Student: The target is cyclic pyranopterin monophosphate synthase, with this sequence: MSEGTRQAPGEAPFSHLDPESGASRMVDIGGKEETARTAIAGAVVQMSTGVLAQVLSQGGPKGPILEVARVAGIQAAKRAQELIPMCHSLALDCVSVDFEAHEELDQLWVRCEASCSGATGVEMEALTGASVACLTVYDMVKAVDRGMKIESLGLLEKRGGRSGVWVAEESG

The starting minibinder is: GATVYIFRIGDYYRVAVYVRENGVRRVRSILIRIRDGRVEVIPLEEFRRIAREYKGDPSEKIEVEVLE

The two are predicted to dock like this:
Amino acid sequence: MSEGTRQAPGEAPFSHLDPESGASRMVDIGGKEETARTAIAGAVVQMSTGVLAQVLSQGGPKGPILEVARVAGIQAAKRAQELIPMCHSLALDCVSVDFEAHEELDQLWVRCEASCSGATGVEMEALTGASVACLTVYDMVKAVDRGMKIESLGLLEKRGGRSGVWVAEESG
Amino acid sequence: GATVYIFRIGDYYRVAVYVRENGVRRVRSILIRIRDGRVEVIPLEEFRRIAREYKGDPSEKIEVEVLE
């Protein structure tokens, strides 16, 4: 008889792992009903004086800089599970990336909204989309302003699921 | 048409005009402070410094529609 002392599984795994007590833990993950879920993430790209005006006026071989960044952000949001190891695969209903060009501040405000009907929220999809849109702007503008900074990446709002509505605290 | 929003930034108000152009909202703005019923327009250099602490625009805009 090959019998080592076996440690009984006694501890629940980390909450992002599928825990053994599925029936009693279904409320955390598998017990959630499919509901409408949305999330909005945002970030700010701080540019040097005058650079934002150039960005707004410029296009490249693949079109205007911001339209390339919009596409990249939308694509990234849809592929968040490929980039974020603990992010679950979701079929998104809608992804949008929007820009606000705050010209006196030389700031490009970037937002990504994601939505689905599902059992989990879409915060990571929104955050990933906003992030990649910002990175794409950086990549396309860096020859003019290598010192630009991507700032304030964060979740702005989520809706749906058990927690209802959450809105980030406004700083201002 | 243009849309006007007012954002609070500490003791200041940022008055912003939004114009949608080519899938991008272009925003022109000033920063003001109201004390004792008087409006002080903050110079651009100081506006930029103050606004660096502004991080988002969740839901506390005051929308004023301007018809053109």

Tutor: All the structures and binding outcomes here are computed predictions, and none has been measured.

Student: Would ordering R8->I give me a better binder than the starting design?

Tutor: No, it is predicted to be equivalent. Position 8 lies on the binder's first strand, where neither arginine nor isoleucine makes a lasting contact with the target. The starting design remains the incumbent, the best so far.

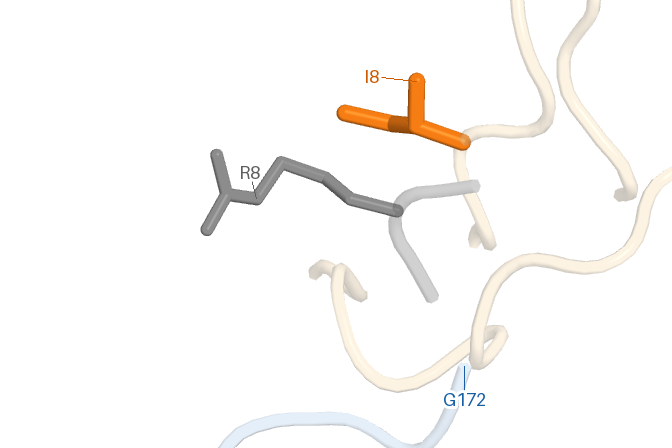
R8->I near target G172, with the old side chain gray, the new one orange and target residues blue. In every panel, a dashed line is a polar contact in that particular model; the text follows the consensus of the predictions, so the two can differ.

Student: Do F47->L, A51->I and K55->N together make it a weaker binder?

Tutor: Yes, weaker in the prediction. On the incumbent's helix, F47 rests against target E104 and L105, and A51 against L105, while loop residue K55 grazes target S171. The mutant cannot be placed reliably on the target. Reshaping the hydrophobic surface around L105 may spoil the fit, but no single mutation can be blamed, and none is kept.

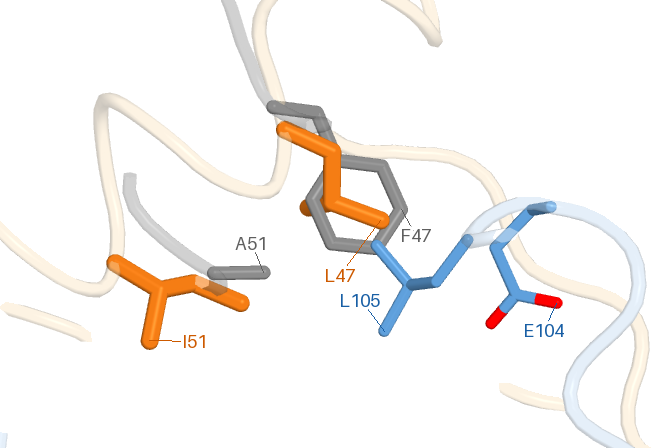
F47->L and A51->I beside target E104 and L105.

Student: Suppose I introduce P58->D. What happens to binding?

Tutor: Predicted binding stays put. The loop proline lies against target E170, whereas aspartate finds no regular partner. Elsewhere, binder Y18 gains contact with target H102, which might offset the loss. The incumbent stays.

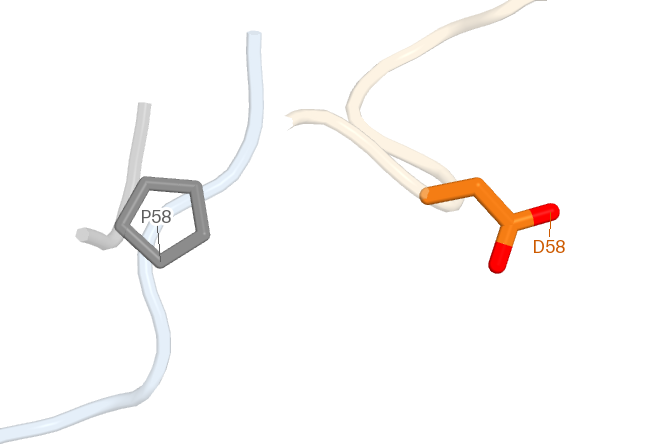
P58->D, with the old binder laid onto the new pose and no target residue near enough to draw.

Student: Gain, loss or no change from I9->K, R26->Q and R28->K?

Tutor: A large predicted loss, so all are dropped. On the binder's third strand, R26 touches target L56 and forms a salt bridge with E103. Binder R28 lies against target E103 and E104 and pairs its charge with E104. The mutant has no dependable pose. Glutamine lacks arginine's charge and lysine has less reach, which could loosen the hold on these glutamates. Binder I9, on the first strand, has no lasting target contact, though a charge there might disturb the fold.

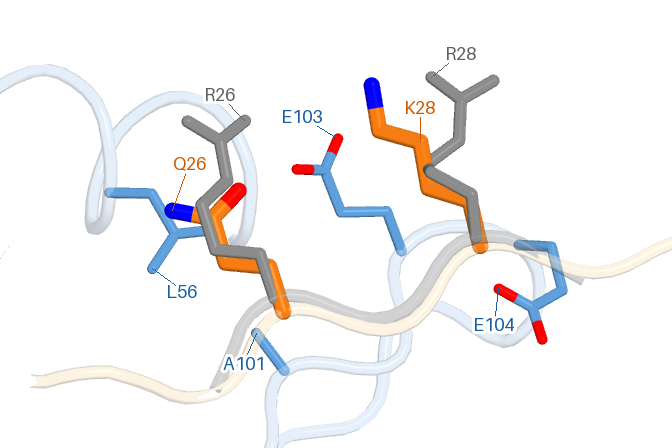
R26->Q and R28->K with target L56, A101, E103 and E104.

Student: Does the R52->F mutant enhance binding?

Tutor: No, it reduces predicted binding, and arginine stays. This helix residue only brushes target Q46, yet with phenylalanine the binder's placement becomes uncertain. So faint a contact does not explain the loss.

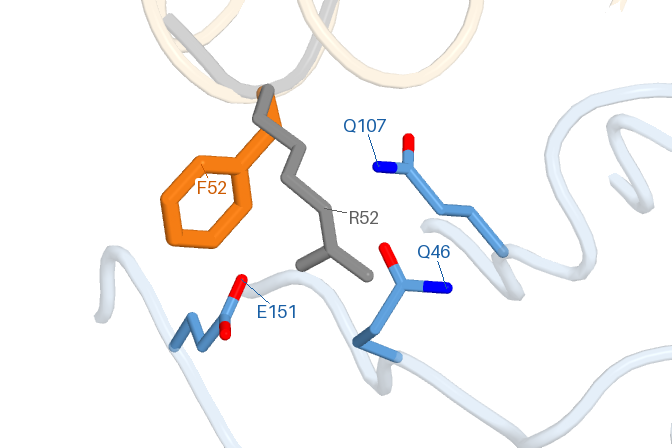
R52->F laid onto the earlier pose, near target Q46, Q107 and E151.

Student: Would I9->L, A51->G and K55->E give me a better binder than I have now?

Tutor: No, a worse one is expected, and the incumbent stands. Binder I9 has no regular target partner, A51 sits against target L105, and K55 skims target S171. No trustworthy pose emerges for the mutant. Glycine removes the methyl group that meets L105 and tends to destabilize helices, while glutamate reverses a charge near an acidic target. Either could matter, as could the change at position 9.

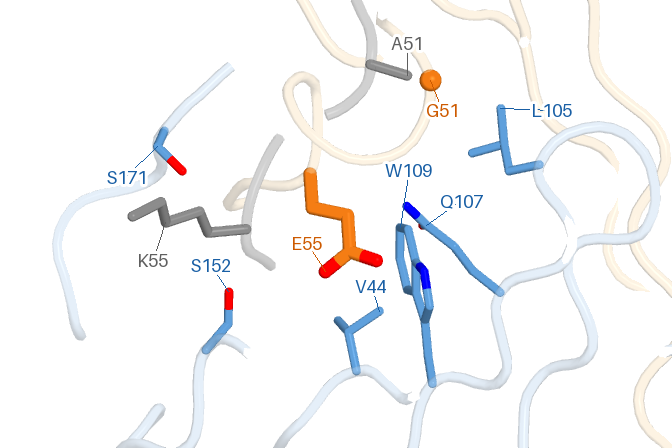
K55->E and A51->G laid onto the earlier pose, near target V44, L105, Q107 and S171.

Student: Can you tell me whether K55->L weakens binding?

Tutor: Not weaker, just equivalent in the prediction. Where lysine hardly reaches target S171, leucine settles against target V44, Q107 and E151. The added contact brings no evident benefit, so the incumbent keeps K55.

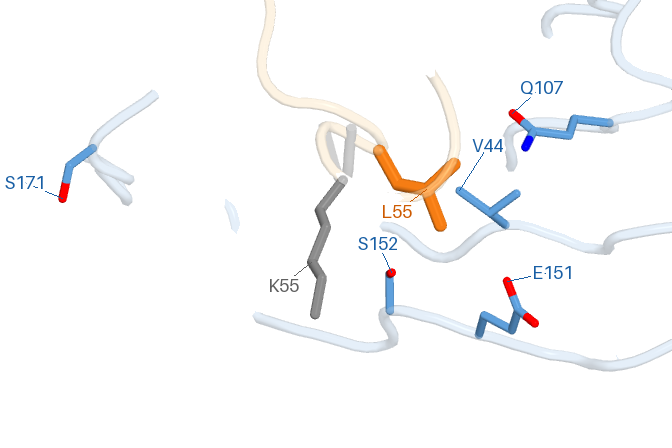
K55->L among target V44, Q107, E151, S152 and S171.

Student: What happens if I introduce R26->N, R28->A and Y54->D?

Tutor: Computed binding decreases, and none is carried forward. The mutant's position on the target is unclear, but asparagine and alanine cannot reproduce the arginines' salt bridges to target E103 and E104. In the binder's loop, aspartate also replaces a tyrosine that leans on target S171. Lost charge pairing is a plausible cause, though it is not isolated here.

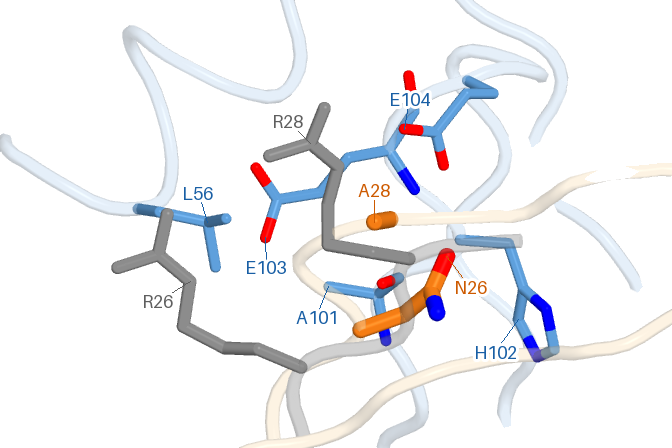
R28->A and R26->N laid onto the earlier pose, with target L56, H102, E103 and E104.

Student: Gain, loss or no change from D57->S?

Tutor: A predicted gain, and this mutant becomes the incumbent. The loop aspartate has no persistent target contact, and serine only just reaches target E170. That touch seems too light to account for the gain. Removing a negative charge near the glutamate may be what helps.

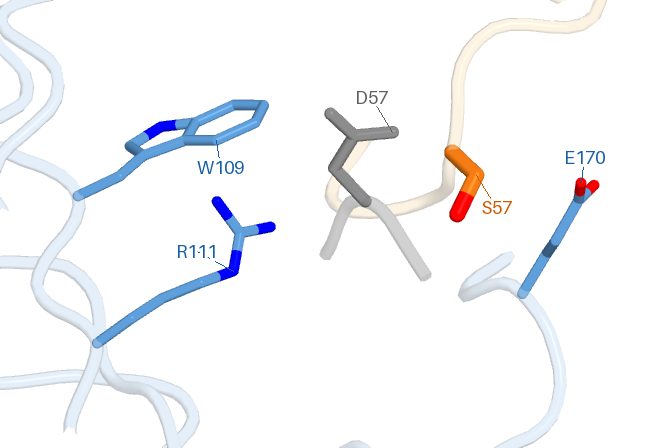
D57->S near target W109, R111 and E170.

Student: Does adding V24->L, R26->H and L44->K enhance binding?

Tutor: No, it sharply reduces predicted binding, so the incumbent stays. On the binder's third strand, V24 meets target L66 and R26 forms its salt bridge with target E103. Helix residue L44 rests on target E104. The mutant has no convincing pose. Histidine, shorter and mostly neutral, would probably lose the salt bridge, but the bulkier leucine or the new lysine could also contribute.

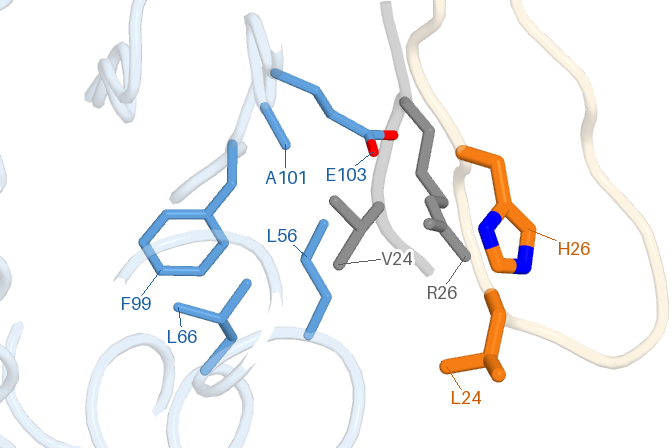
V24->L and R26->H laid onto the earlier pose, with target L56, L66, F99 and E103.

Student: Would ordering R14->Y, R25->W and R48->K get me a better binder?

Tutor: No, it is predicted to be far worse, and all are discarded. R14, on the binder's second strand, hydrogen-bonds to target H102. R25, on the third, pairs its backbone with target F99 and A101, while its side chain lies along target E100 and forms a salt bridge. On the helix, R48 hydrogen-bonds to the backbone of target E104 and pairs its charge with D106. With no reliable pose, this mutant alone cannot show which change matters.

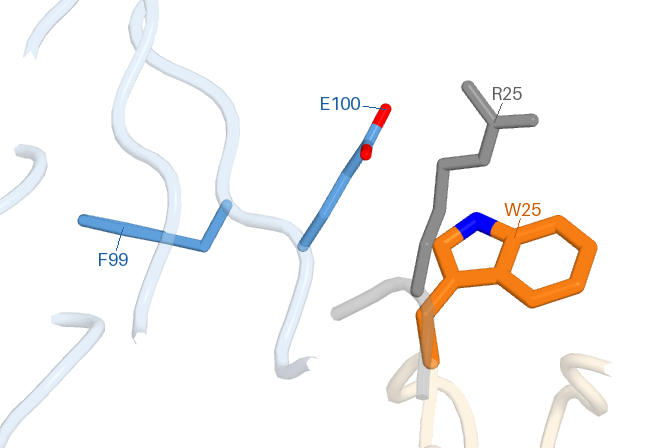
R25->W laid onto the earlier pose, beside target F99 and E100.

Student: I wonder whether R48->K by itself makes a weaker binder.

Tutor: Yes, weaker as modelled, so R48 stays. Lysine preserves the salt bridge with target D106 but loses the hydrogen bond to the backbone of target E104. Charge alone seems insufficient: arginine's broad guanidinium group can serve both partners more easily than lysine's amine.

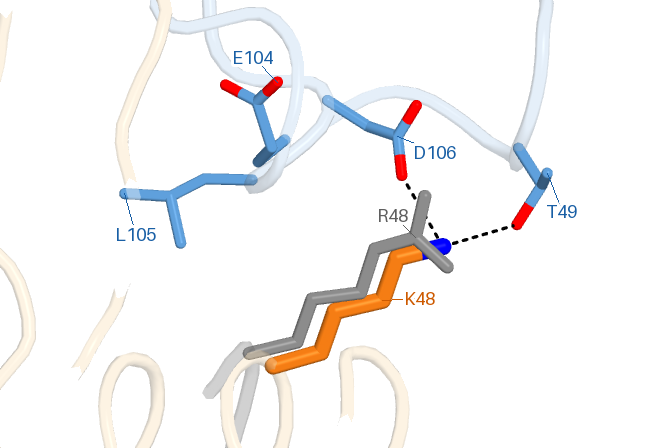
R48->K with target T49, E104, L105 and D106.

Student: Say I introduce R25->F. What happens to binding?

Tutor: Predicted binding increases, and F25 joins S57 in the incumbent. The backbone hydrogen bonds to target F99 and A101 remain, and the ring lies against target E100, although the salt bridge is gone. That bridge is evidently dispensable. Phenylalanine favors strands and offers a flat packing surface, which may steady the pairing between binder and target strands.

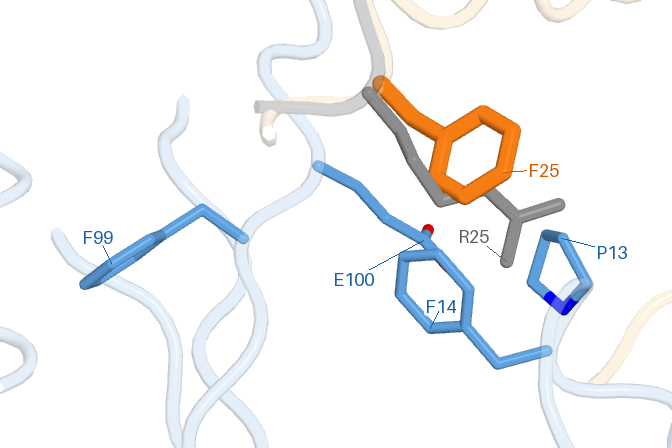
R25->F with target P13, F14, F99 and E100.

Student: Gain, loss or no change from S57->L, P58->Y and E63->A?

Tutor: A computed gain, and all three enter the incumbent. Beforehand, binder S57 grazes target E170 and P58 has no lasting contact. Now L57 nestles among target G42, A43, V44, W109, R111 and L156. Binder Y58 hydrogen-bonds to the backbone of target S152 and G154 and lies against S152, L156 and A168. Position 63, on the binder's fifth strand, has no regular target contact either way.

Nearby, binder S59 gains contact with target E170, binder K55 loses contact with target V44, and binder K61 approaches the like-charged target R111. Filling a largely hydrophobic patch probably drives the gain, but the mutations' separate shares are unknown.

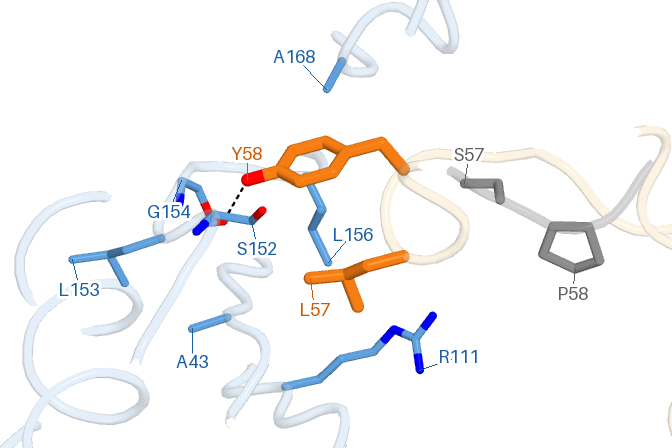
S57->L and P58->Y, with the old binder laid onto the new pose, near target A43, R111, S152, G154 and L156.

Student: Does the R14->Y mutant enhance binding?

Tutor: No, it greatly reduces predicted binding, and R14 is retained. Arginine both hydrogen-bonds to target H102 and rests against it. Tyrosine holds no stable contact, and the binder adopts a different pose, suggesting that the arginine helps set its orientation.

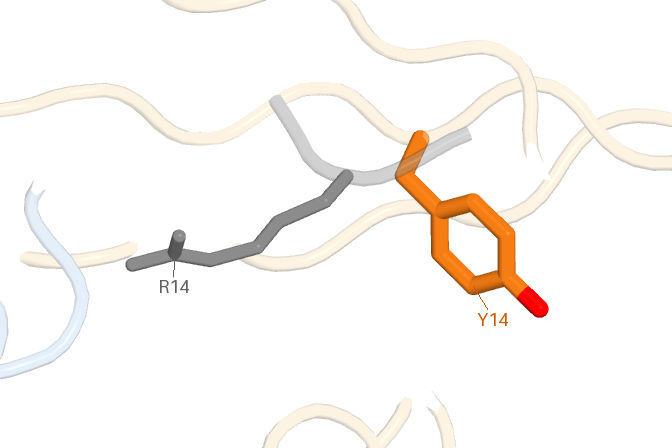
R14->Y, with the old binder laid onto the new pose and no target residue close enough to show.

Student: Would R48->K give me a better binder on the present incumbent?

Tutor: No, again a worse one is predicted, so arginine stays. Its hydrogen bond to target E104's backbone and its salt bridge with D106 both disappear, leaving lysine in glancing contact with target T49, E104 and D106. This supports the idea that arginine's shape matters here.

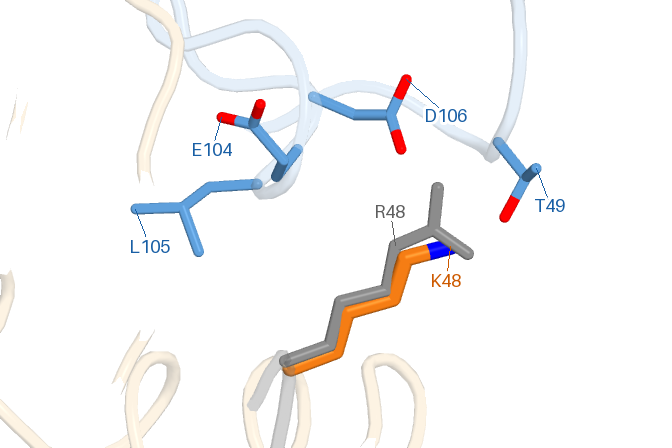
R48->K beside target T49, E104, L105 and D106.

Student: Which design comes out best overall?

Tutor: The one carrying R25->F, D57->L, P58->Y and E63->A. It is predicted to bind far better than the start, with a confidently modelled interface. Its sequence is: GATVYIFRIGDYYRVAVYVRENGVFRVRSILIRIRDGRVEVIPLEEFRRIAREYKGLYSEKIAVEVLE

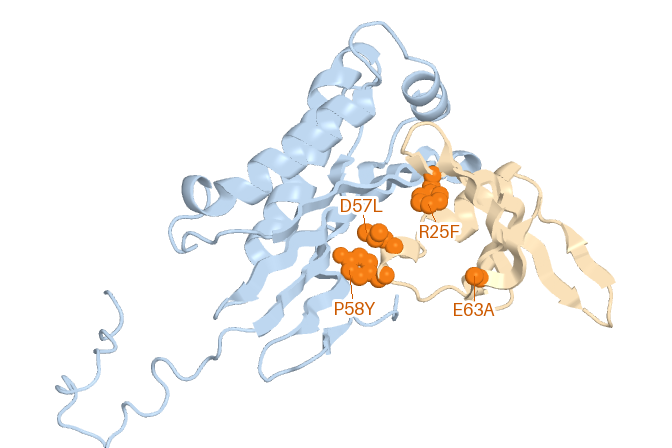
The whole final complex, with the target pale blue, the binder pale orange and side chains that differ from the start as orange spheres.

Student: So what does this target want from a binder?

Tutor: The predictions favor a strand that pairs, through the backbone of binder positions 25 and 27, with target F99, A101 and E103, with phenylalanine preferred over arginine at 25. Around it they favor binder arginines: at 14 for target H102, at 48 for target E104 and D106, and, for unclear reasons, at 52.

On the less direct evidence of combined mutations, they favor binder R26 and R28 facing target E103 and E104, and binder F47 and A51 against target L105. In the binder's loop, they favor a hydrophobic leucine at 57 for the patch around target V44, W109 and L156, alongside a tyrosine at 58 that can both pack and hydrogen-bond to the target's backbone.

In the binder, they disfavor aspartate at 57, tyrosine at 14, lysine at 48, phenylalanine at 52, and combinations that remove the arginines facing target E103 and E104.